The binder covers a surface of the HicB-like antitoxin from Enterobacterales (the sequence may be one domain of the protein) where β-strands, a short loop and helices meet. Aromatic and aliphatic side chains occupy the middle of this patch, and several aspartates lie around it. The binder is a nanobody (VHH) of 117 residues. Nothing here has been tested at the bench: all structures and all effects on binding are computational predictions.

Target: MRYPVFVFMTKSGTYDGYFVDAIGCFFAGDTFDEALRDAELSFKQYMEVLAEDGGHTPAPSDEAACIDDPRLAQDNGVLAFVEIVHQA

Starting nanobody: QVQLVESGGGLVQAGDSLRLSCAASGRRFVFYSMGWFRQAPGKERERVASIRGLRNFTDYADSVKGRFTISRDNAKRTLYLQMNTLKPEDTAVYYCAAALFTTYDYWGQGTQVTVSS

Modelled complex:
């Protein structure tokens, strides 16, 4: 499944981001590509914690919903997508 | 709904250490980003330290780097601020705050820290 993320550059020139649909699922990297790879790891950890708490994996928002999300402009972010492979 | 209660404030001497605690209530504490903020009389509230998301990404104001440490214990639903080498300039009301994403919407009532010279 393809999940939207907002990614933004920090003051130090590294990258931070979060999953639009996943509260607490933050990620980071020294480059944009490293941040997106870290996002996959972060979402895997998020799913593990969520399952222990009895929650359900959120459905991804589509691009149209994200373009109008005020958080994108607020964080001066770039919209990107991360492919997440769900296990069984 | 998150309720936040700070404790551990008090009067100390310059150079002392103090540890603040913030007890949190509510579901899914582990998913929140949390921070410590402070406000001295006549000044704007400023961020002191923050810890974001499950990965515990930390950030500190320049004035406290190397002296203060933010941490949390998810099992106890408690946020901490270890304050070492305290200075009179650290005198303020310290607030615990929580955010779902990047905006802090939940605030405690504050705990006073006073550092005498």
């Amino acid at each position: 499944m393809r999940y939207p993320v907002f990614v933004f550059m920090t003051k130090s020139g590294t990258y931070d981001g979060y999953f639009v649909d996943a509260i607490g699922c933050f990620f980071a990297g020294d480059t944009f590509d490293e941040a997106l790879r870290d996002a996959e790891l972060s979402f895997k950890q998020y799913m593990e914690v969520l399952a222990e708490d009895g929650g359900h994996t959120p459905a991804p928002s589509d691009e149209a919903a994200c373009i109008d999300d005020p958080r994108l402009a607020q964080d001066n972010g770039v919209l990107a997508f991360v492919e997440i492979v769900h296990q069984a | 709904q998150v309720q936040l209660v700070e404790s551990g404030g008090g009067l100390v001497q310059a150079g002392d250490s103090l540890r603040l605690s913030c007890a949190a209530s509510g579901r899914r504490f582990v998913f929140y980003s949390m921070g410590w903020f402070r406000q001295a009389p006549g000044k704007e509230r400023e961020r002191v330290a923050s810890i974001r998301g499950l990965r515990n990404f930390t950030d500190y104001a320049d004035s406290v780097k190397g002296r203060f440490t933010i941490s949390r214990d998810n099992a106890k639903r408690t946020l901490y601020l270890q304050m070492n080498t305290l200075k009179p300039e650290d005198t303020a009301v310290y607030y615990c705050a929580a955010a779902l994403f990047t905006t802090y919407d939940y605030w405690g009532q504050g705990t006073q820290v006073t550092v005498s010279s």

Numbering is sequential along each chain and follows no antibody scheme. Substitutions are always in the nanobody. Each mutant is built on and compared with the parent sequence, the best design up to that point, and replaces it only by ranking higher.

Leu54Ile/Leu100Asn is predicted to bind far better than the starting design. In CDR2, Ile54 keeps the backbone hydrogen bond to target Gly24 and the packing against Tyr46 and Val49, and also reaches Gln45. In CDR3, Asn100 lies against target Ile23, as the leucine did. Elsewhere, binder Phe31 gains contact with target Asp53, and binder Phe101 with Val20. The loops may be seated more closely, but neither substitution can be credited alone. Both pass into the parent sequence.

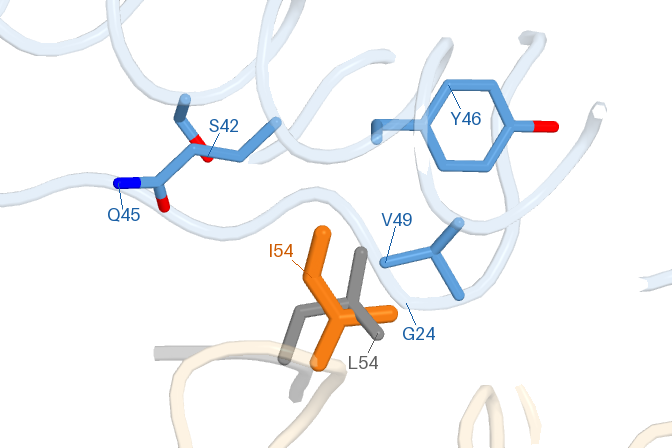
Leu54Ile beside target Gly24, Gln45, Tyr46 and Val49, with the old side chain gray, the new one orange and the target's residues blue. Each close-up shows one of several predicted models, with close polar atoms joined by dashes; the description keeps to bonds found in a majority of the models.

With Arg28Gly/Phe57Arg, predicted affinity rises. CDR1 gives up the salt bridge from Arg28 to target Asp53. In CDR2, position 57 exchanges packing on target Phe26, Phe27 and Ala28 for a salt bridge to Asp16, which already pairs with binder Arg52. Binder Val30 also comes against target Val49, and Ile54 against Gly24. The new ion pair and packing plausibly outweigh the losses, and both substitutions are carried forward.

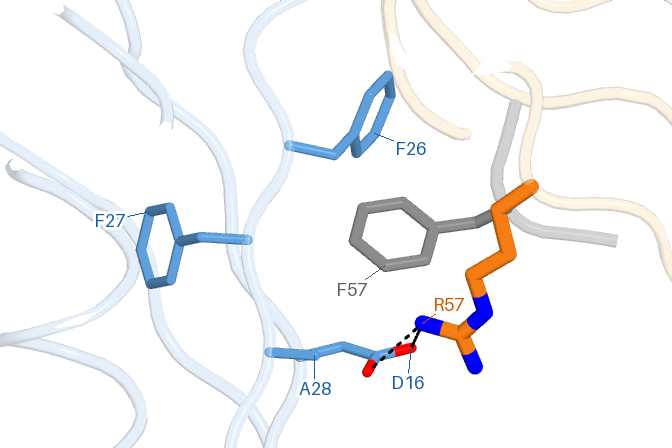
Phe57Arg with target Asp16, Phe26, Phe27 and Ala28.

Arg52Ala ranks far lower. The CDR2 arginine pairs with target Asp16 and rests on Phe26, whereas the mutant has no reliable placement on the target. Alanine offers neither the charge nor the reach, and Arg57 apparently cannot make up for it.

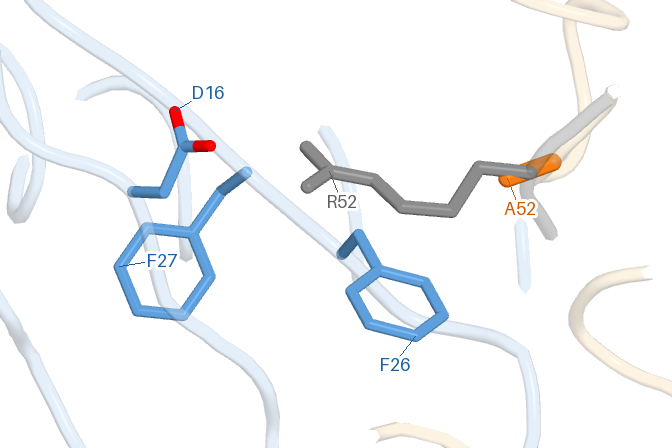
Arg52Ala, superimposed on the parent's pose, with target Asp16, Phe26 and Phe27.

Asn100Asp leaves predicted affinity essentially unchanged. Aspartate has nearly the shape of asparagine and makes the same contact with target Ile23, so a negative charge seems tolerated here. The parent sequence keeps Asn100.

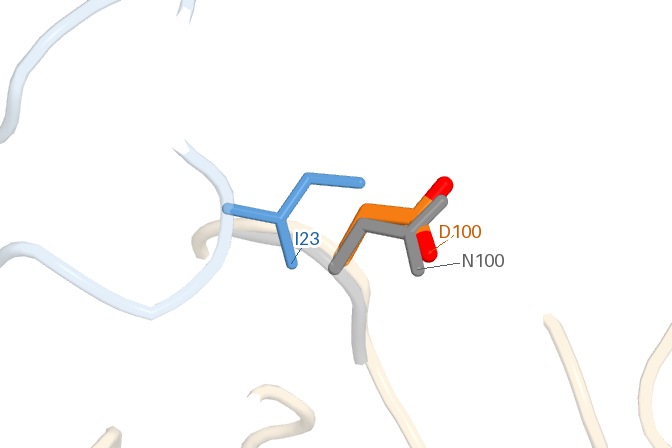
Asn100Asp next to target Ile23.

Phe31His is predicted to bind far worse. The CDR1 phenylalanine sits among target Ile23, Tyr46, Val49, Leu50 and Asp53, and with histidine the binding mode becomes uncertain. A smaller, more polar ring is probably a poor match for this largely hydrophobic site.

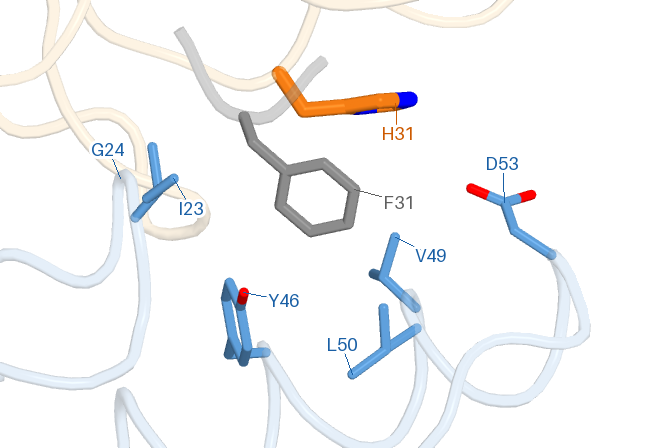
Phe31His among target Ile23, Tyr46, Val49, Leu50 and Asp53.

Predicted affinity falls sharply for Ile54Asn/Asn100Leu, and no dependable complex is obtained. Asparagine puts a polar amide where Ile54 packs against target Tyr46 and Val49, which is a likely cost. The mutant also restores the starting leucine beside target Ile23, however, and the two effects cannot be separated.

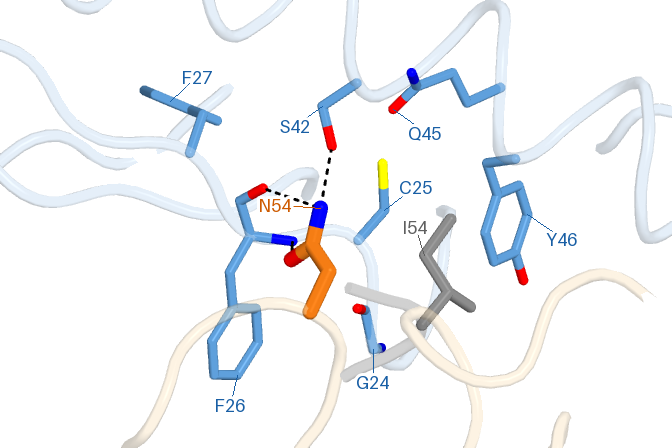
Ile54Asn with target Gly24, Phe26, Gln45 and Tyr46.

Asn100Thr/Thr102Ser ranks much lower. In the parent's CDR3, Asn100 touches target Ile23, while Thr102 packs on Tyr18 and Asp75 and hydrogen-bonds to the latter. The mutant's contacts cannot be assigned with confidence. Serine retains the hydroxyl but lacks a methyl group that may aid packing, and β-branching at position 100 could also disturb the loop.

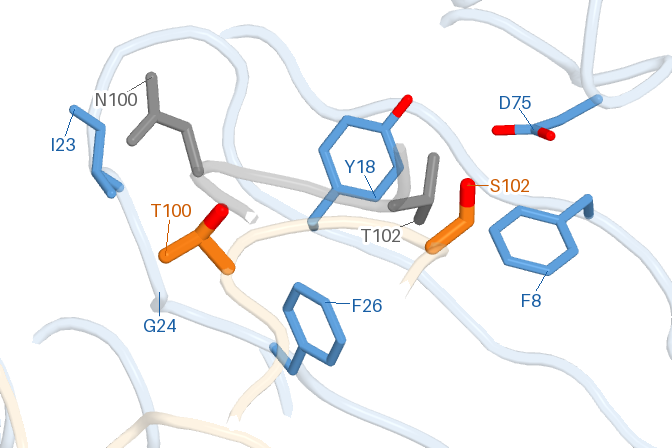
Asn100Thr/Thr102Ser with target Tyr18, Ile23 and Asp75.

For Phe31Arg, the drop in predicted affinity is large, and the nanobody has no well-defined position. Although target Asp53 offers a possible charge partner, the other neighbours of Phe31 are Ile23, Tyr46, Val49 and Leu50. As with histidine, the result suggests a need for a large, mostly nonpolar ring.

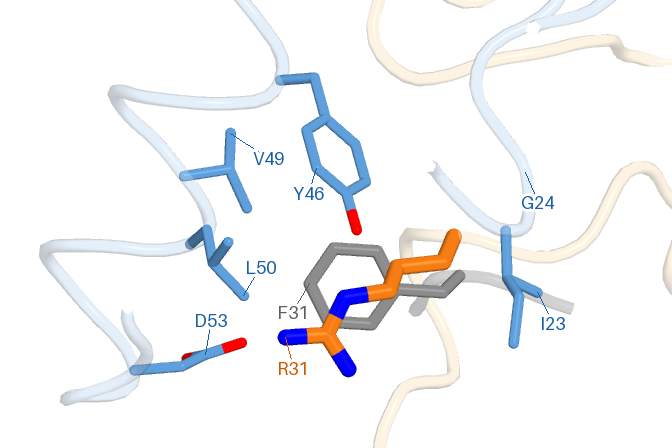
Phe31Arg among target Ile23, Tyr46, Val49, Leu50 and Asp53.

Arg52Trp/Phe101Leu is predicted to bind much worse, with no trustworthy model of the complex. Tryptophan cannot form the salt bridge to target Asp16, and leucine removes the CDR3 ring that lies against Tyr18, Val20, Ile23 and Arg71. Since losing Arg52 is already costly by itself, the mutant says little about Leu101.

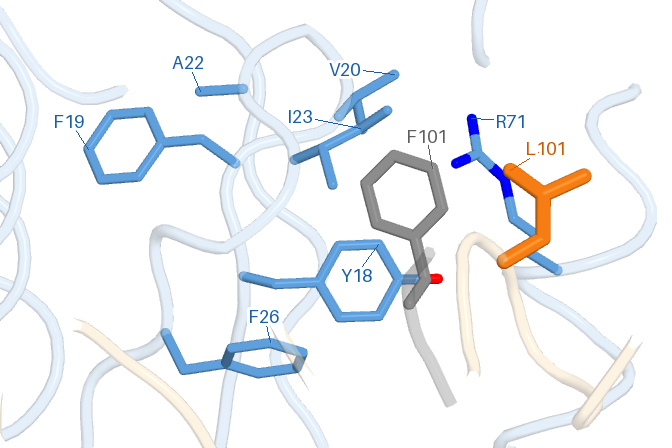
Phe101Leu, superimposed on the parent's pose, with target Tyr18, Val20, Ile23 and Arg71.

Arg52Asp/Asn100Glu ranks lower. Glu100 maintains the contact with target Ile23, but Asp52 loses the salt bridge to Asp16 and only grazes Phe26. The missing ion pair is the probable cause. The contacts do not explain why this charge reversal fares less badly than alanine at the same position.

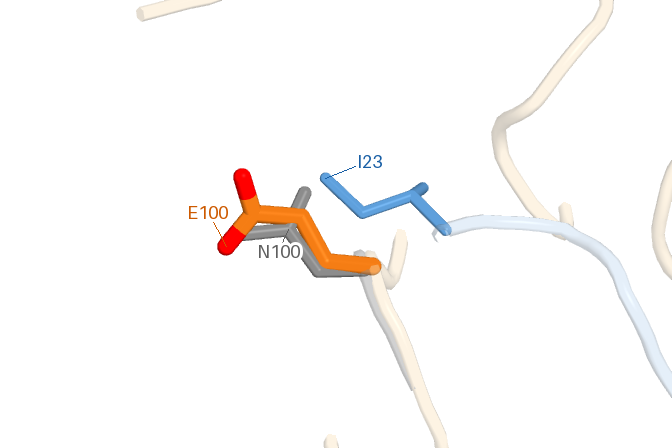
Asn100Glu next to target Ile23.

Ile54Leu/Asn100Glu is predicted to bind about as well as the parent sequence and is not adopted. Leu54 preserves the backbone hydrogen bond to target Gly24 and the packing on Gln45, Tyr46 and Val49, while Glu100 stays on Ile23. Packing of position 54 on Gly24 lapses, as do the contacts of binder Val30 with target Val49 and binder Phe31 with Asp53. Either aliphatic isomer thus seems to serve at 54, hinting that the first mutant's gain owes more to replacing Leu100.

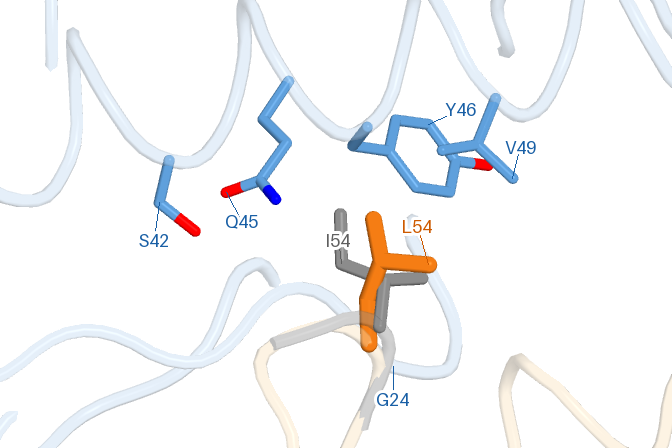
Ile54Leu with target Gly24, Gln45, Tyr46 and Val49.

With Arg52Gln/Ile54His, predicted affinity falls steeply and the docking is unresolved. Glutamine removes the positive charge facing target Asp16, and histidine brings a polar ring to the aliphatic contact with Tyr46 and Val49. Either change could be responsible.

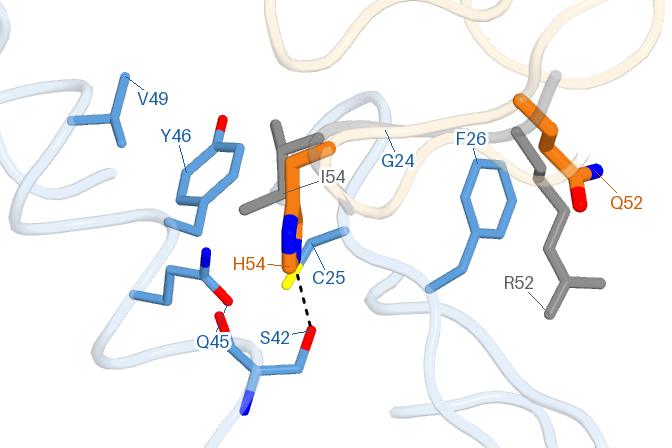
Arg52Gln/Ile54His with target Gly24, Phe26, Gln45, Tyr46 and Val49.

Asn100Pro is predicted to bind better. Proline packs on target Ile23 just as asparagine does, and a hydrogen bond from binder Thr103 to target Gln74 is lost, so the contacts do not account for the gain. One possibility is that proline restrains the CDR3 backbone in a shape suited to the target. Pro100 joins the parent sequence.

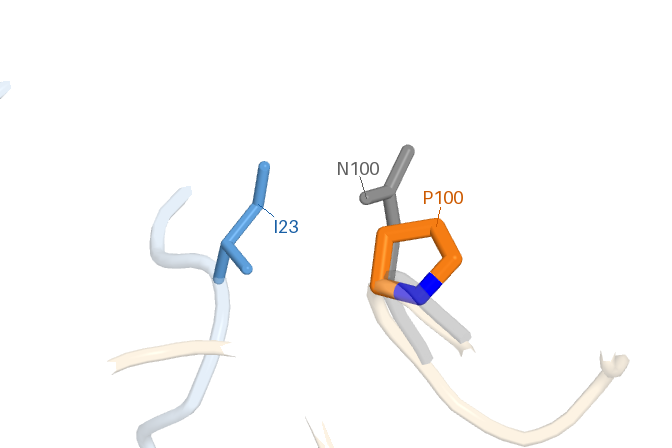
Asn100Pro next to target Ile23.

Ser33Phe ranks far lower and yields no credible binding mode. The small CDR1 serine only brushes target Phe26. A phenyl ring probably needs more room than exists there, and may crowd the target or the nanobody's own loops.

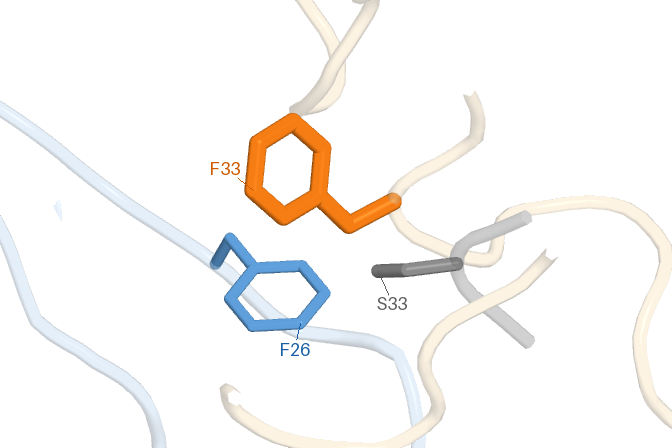
Ser33Phe next to target Phe26.

Tyr104Trp makes no appreciable difference to predicted affinity. Neither aromatic residue has a persistent contact with the target from this CDR3 position, so the larger ring has nothing evident to add. Tyr104 is retained.

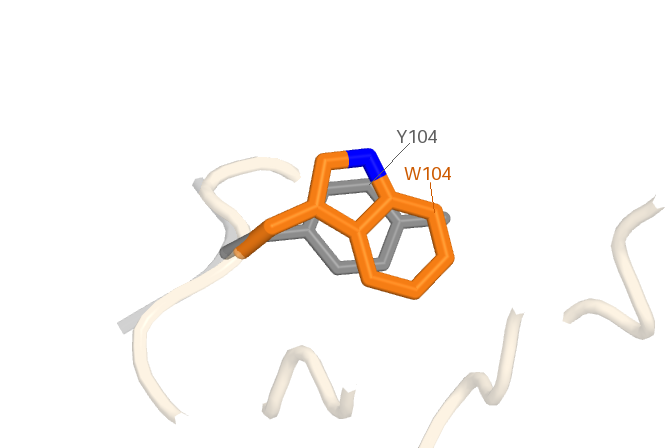
Tyr104Trp, with no target residue close enough to be drawn.

Gly53Leu/Thr102Gly is predicted to bind far worse, and its placement is unreliable. Binder Gly53 in CDR2 skims target Gly24 and Phe26, where a leucine may not fit. Glycine at 102 meanwhile removes the side chain that meets target Tyr18 and Asp75. Their separate costs are unknown.

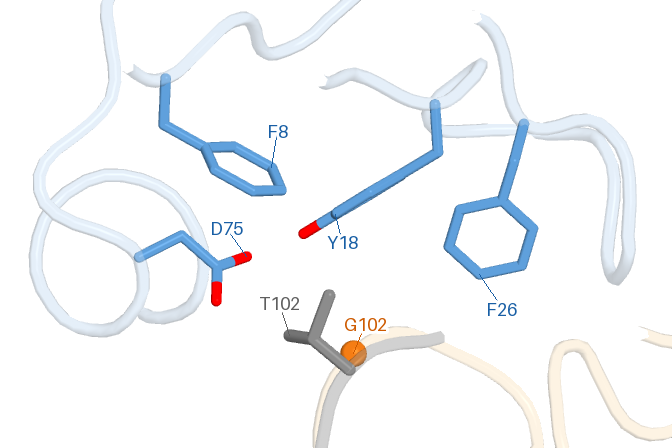
Thr102Gly, superimposed on the parent's pose, with target Phe8, Tyr18, Phe26 and Asp75.

Arg27Asn/Phe101Ile brings a large fall in predicted affinity, with no convincing complex. Arg27 in CDR1 has no stable target contact, whereas Phe101 engages target Tyr18, Val20, Ile23 and Arg71. Replacing that flat ring with a smaller, branched side chain is the likelier cause, although it is not tested alone.

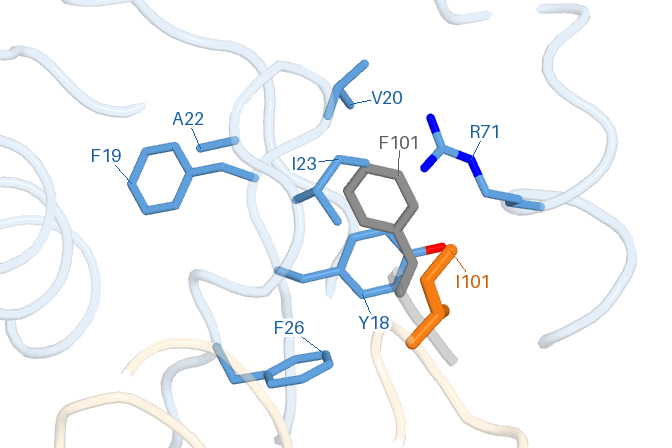
Phe101Ile with target Tyr18, Val20, Ile23 and Arg71.

Gly53Asn/Arg55Leu ranks much lower, and the nanobody's orientation is left in doubt. Arg55 in CDR2 forms a salt bridge with target Asp38, packs on Ser42 and hydrogen-bonds to Gln45; leucine can supply neither polar interaction. Asparagine also adds bulk where Gly53 passes target Gly24 and Phe26, so both substitutions may contribute.

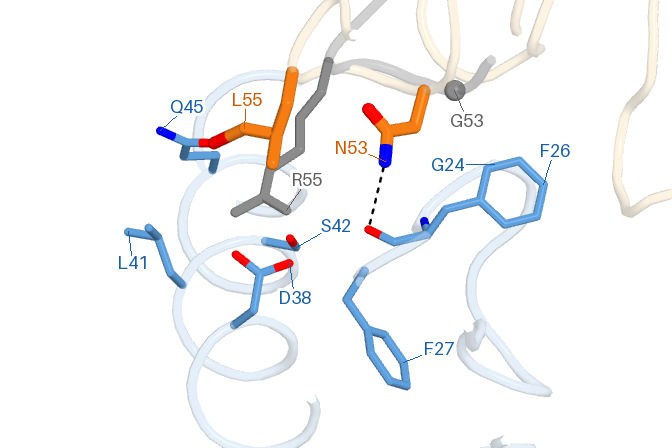
Gly53Asn/Arg55Leu with target Gly24, Phe26, Asp38, Ser42 and Gln45.

Phe31Tyr/Pro100Lys ranks about level with the parent sequence and is not carried forward. Tyr31 keeps the phenylalanine's packing and adds a hydrogen bond to target Asp53. Lys100 still touches target Ile23, while binder Phe101 loses contact with Val20. Tyrosine appears compatible with the site, though a benefit from its hydroxyl could be masked by the loss of proline.

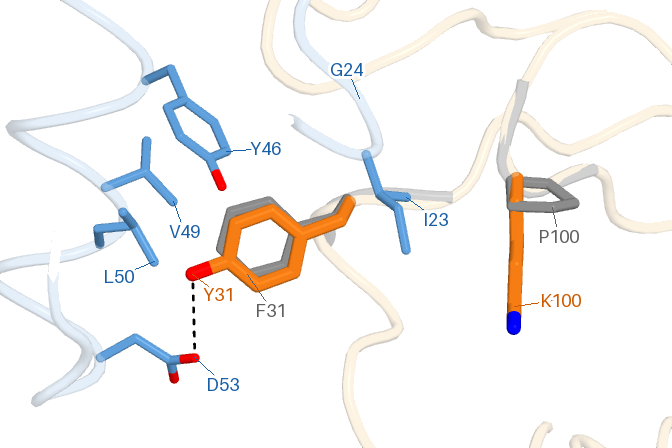
Phe31Tyr/Pro100Lys with target Ile23, Tyr46, Val49, Leu50 and Asp53.

The best design overall is Arg28Gly/Leu54Ile/Phe57Arg/Leu100Pro. It is predicted to bind far better than the starting nanobody, and its modelled interface is of moderate confidence.

Final nanobody: QVQLVESGGGLVQAGDSLRLSCAASGRGFVFYSMGWFRQAPGKERERVASIRGIRNRTDYADSVKGRFTISRDNAKRTLYLQMNTLKPEDTAVYYCAAAPFTTYDYWGQGTQVTVSS

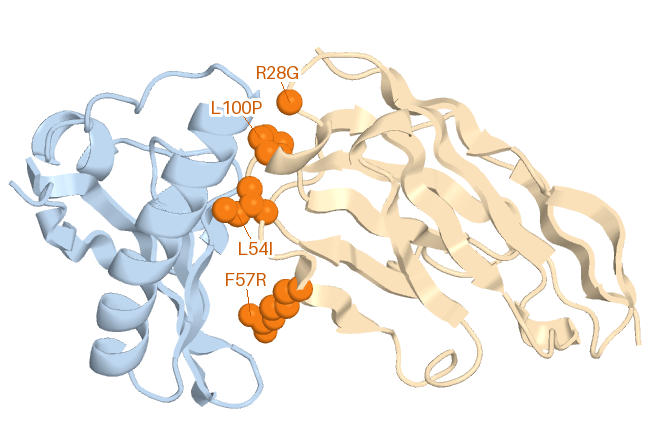
The whole final complex, with the target pale blue, the binder pale orange and the side chains that differ from the start as orange spheres.

Against this target, the predictions favor hydrophobic packing in the middle of the patch and polar partners for the surrounding aspartates. Binder position 31 calls for phenylalanine or tyrosine against target Ile23, Tyr46, Val49 and Leu50. Position 54 suits isoleucine or leucine against Tyr46 and Val49, with its backbone bonded to Gly24. Arginine is favored at 52, facing target Asp16. On the evidence of double mutants, so are binder Arg57 at that same aspartate, Arg55 at target Asp38, Phe101 against target Tyr18 and Ile23, and Thr102 at target Asp75. Position 100 tolerates several polar or charged residues, but proline gives the clearest gain.

The predictions argue against histidine or arginine at 31, removal of Arg52 and a bulky ring at 33. Less firmly, they also disfavor polar residues at 54, aliphatic ones at 101, smaller ones at 102 and a side chain in place of the binder's Gly53.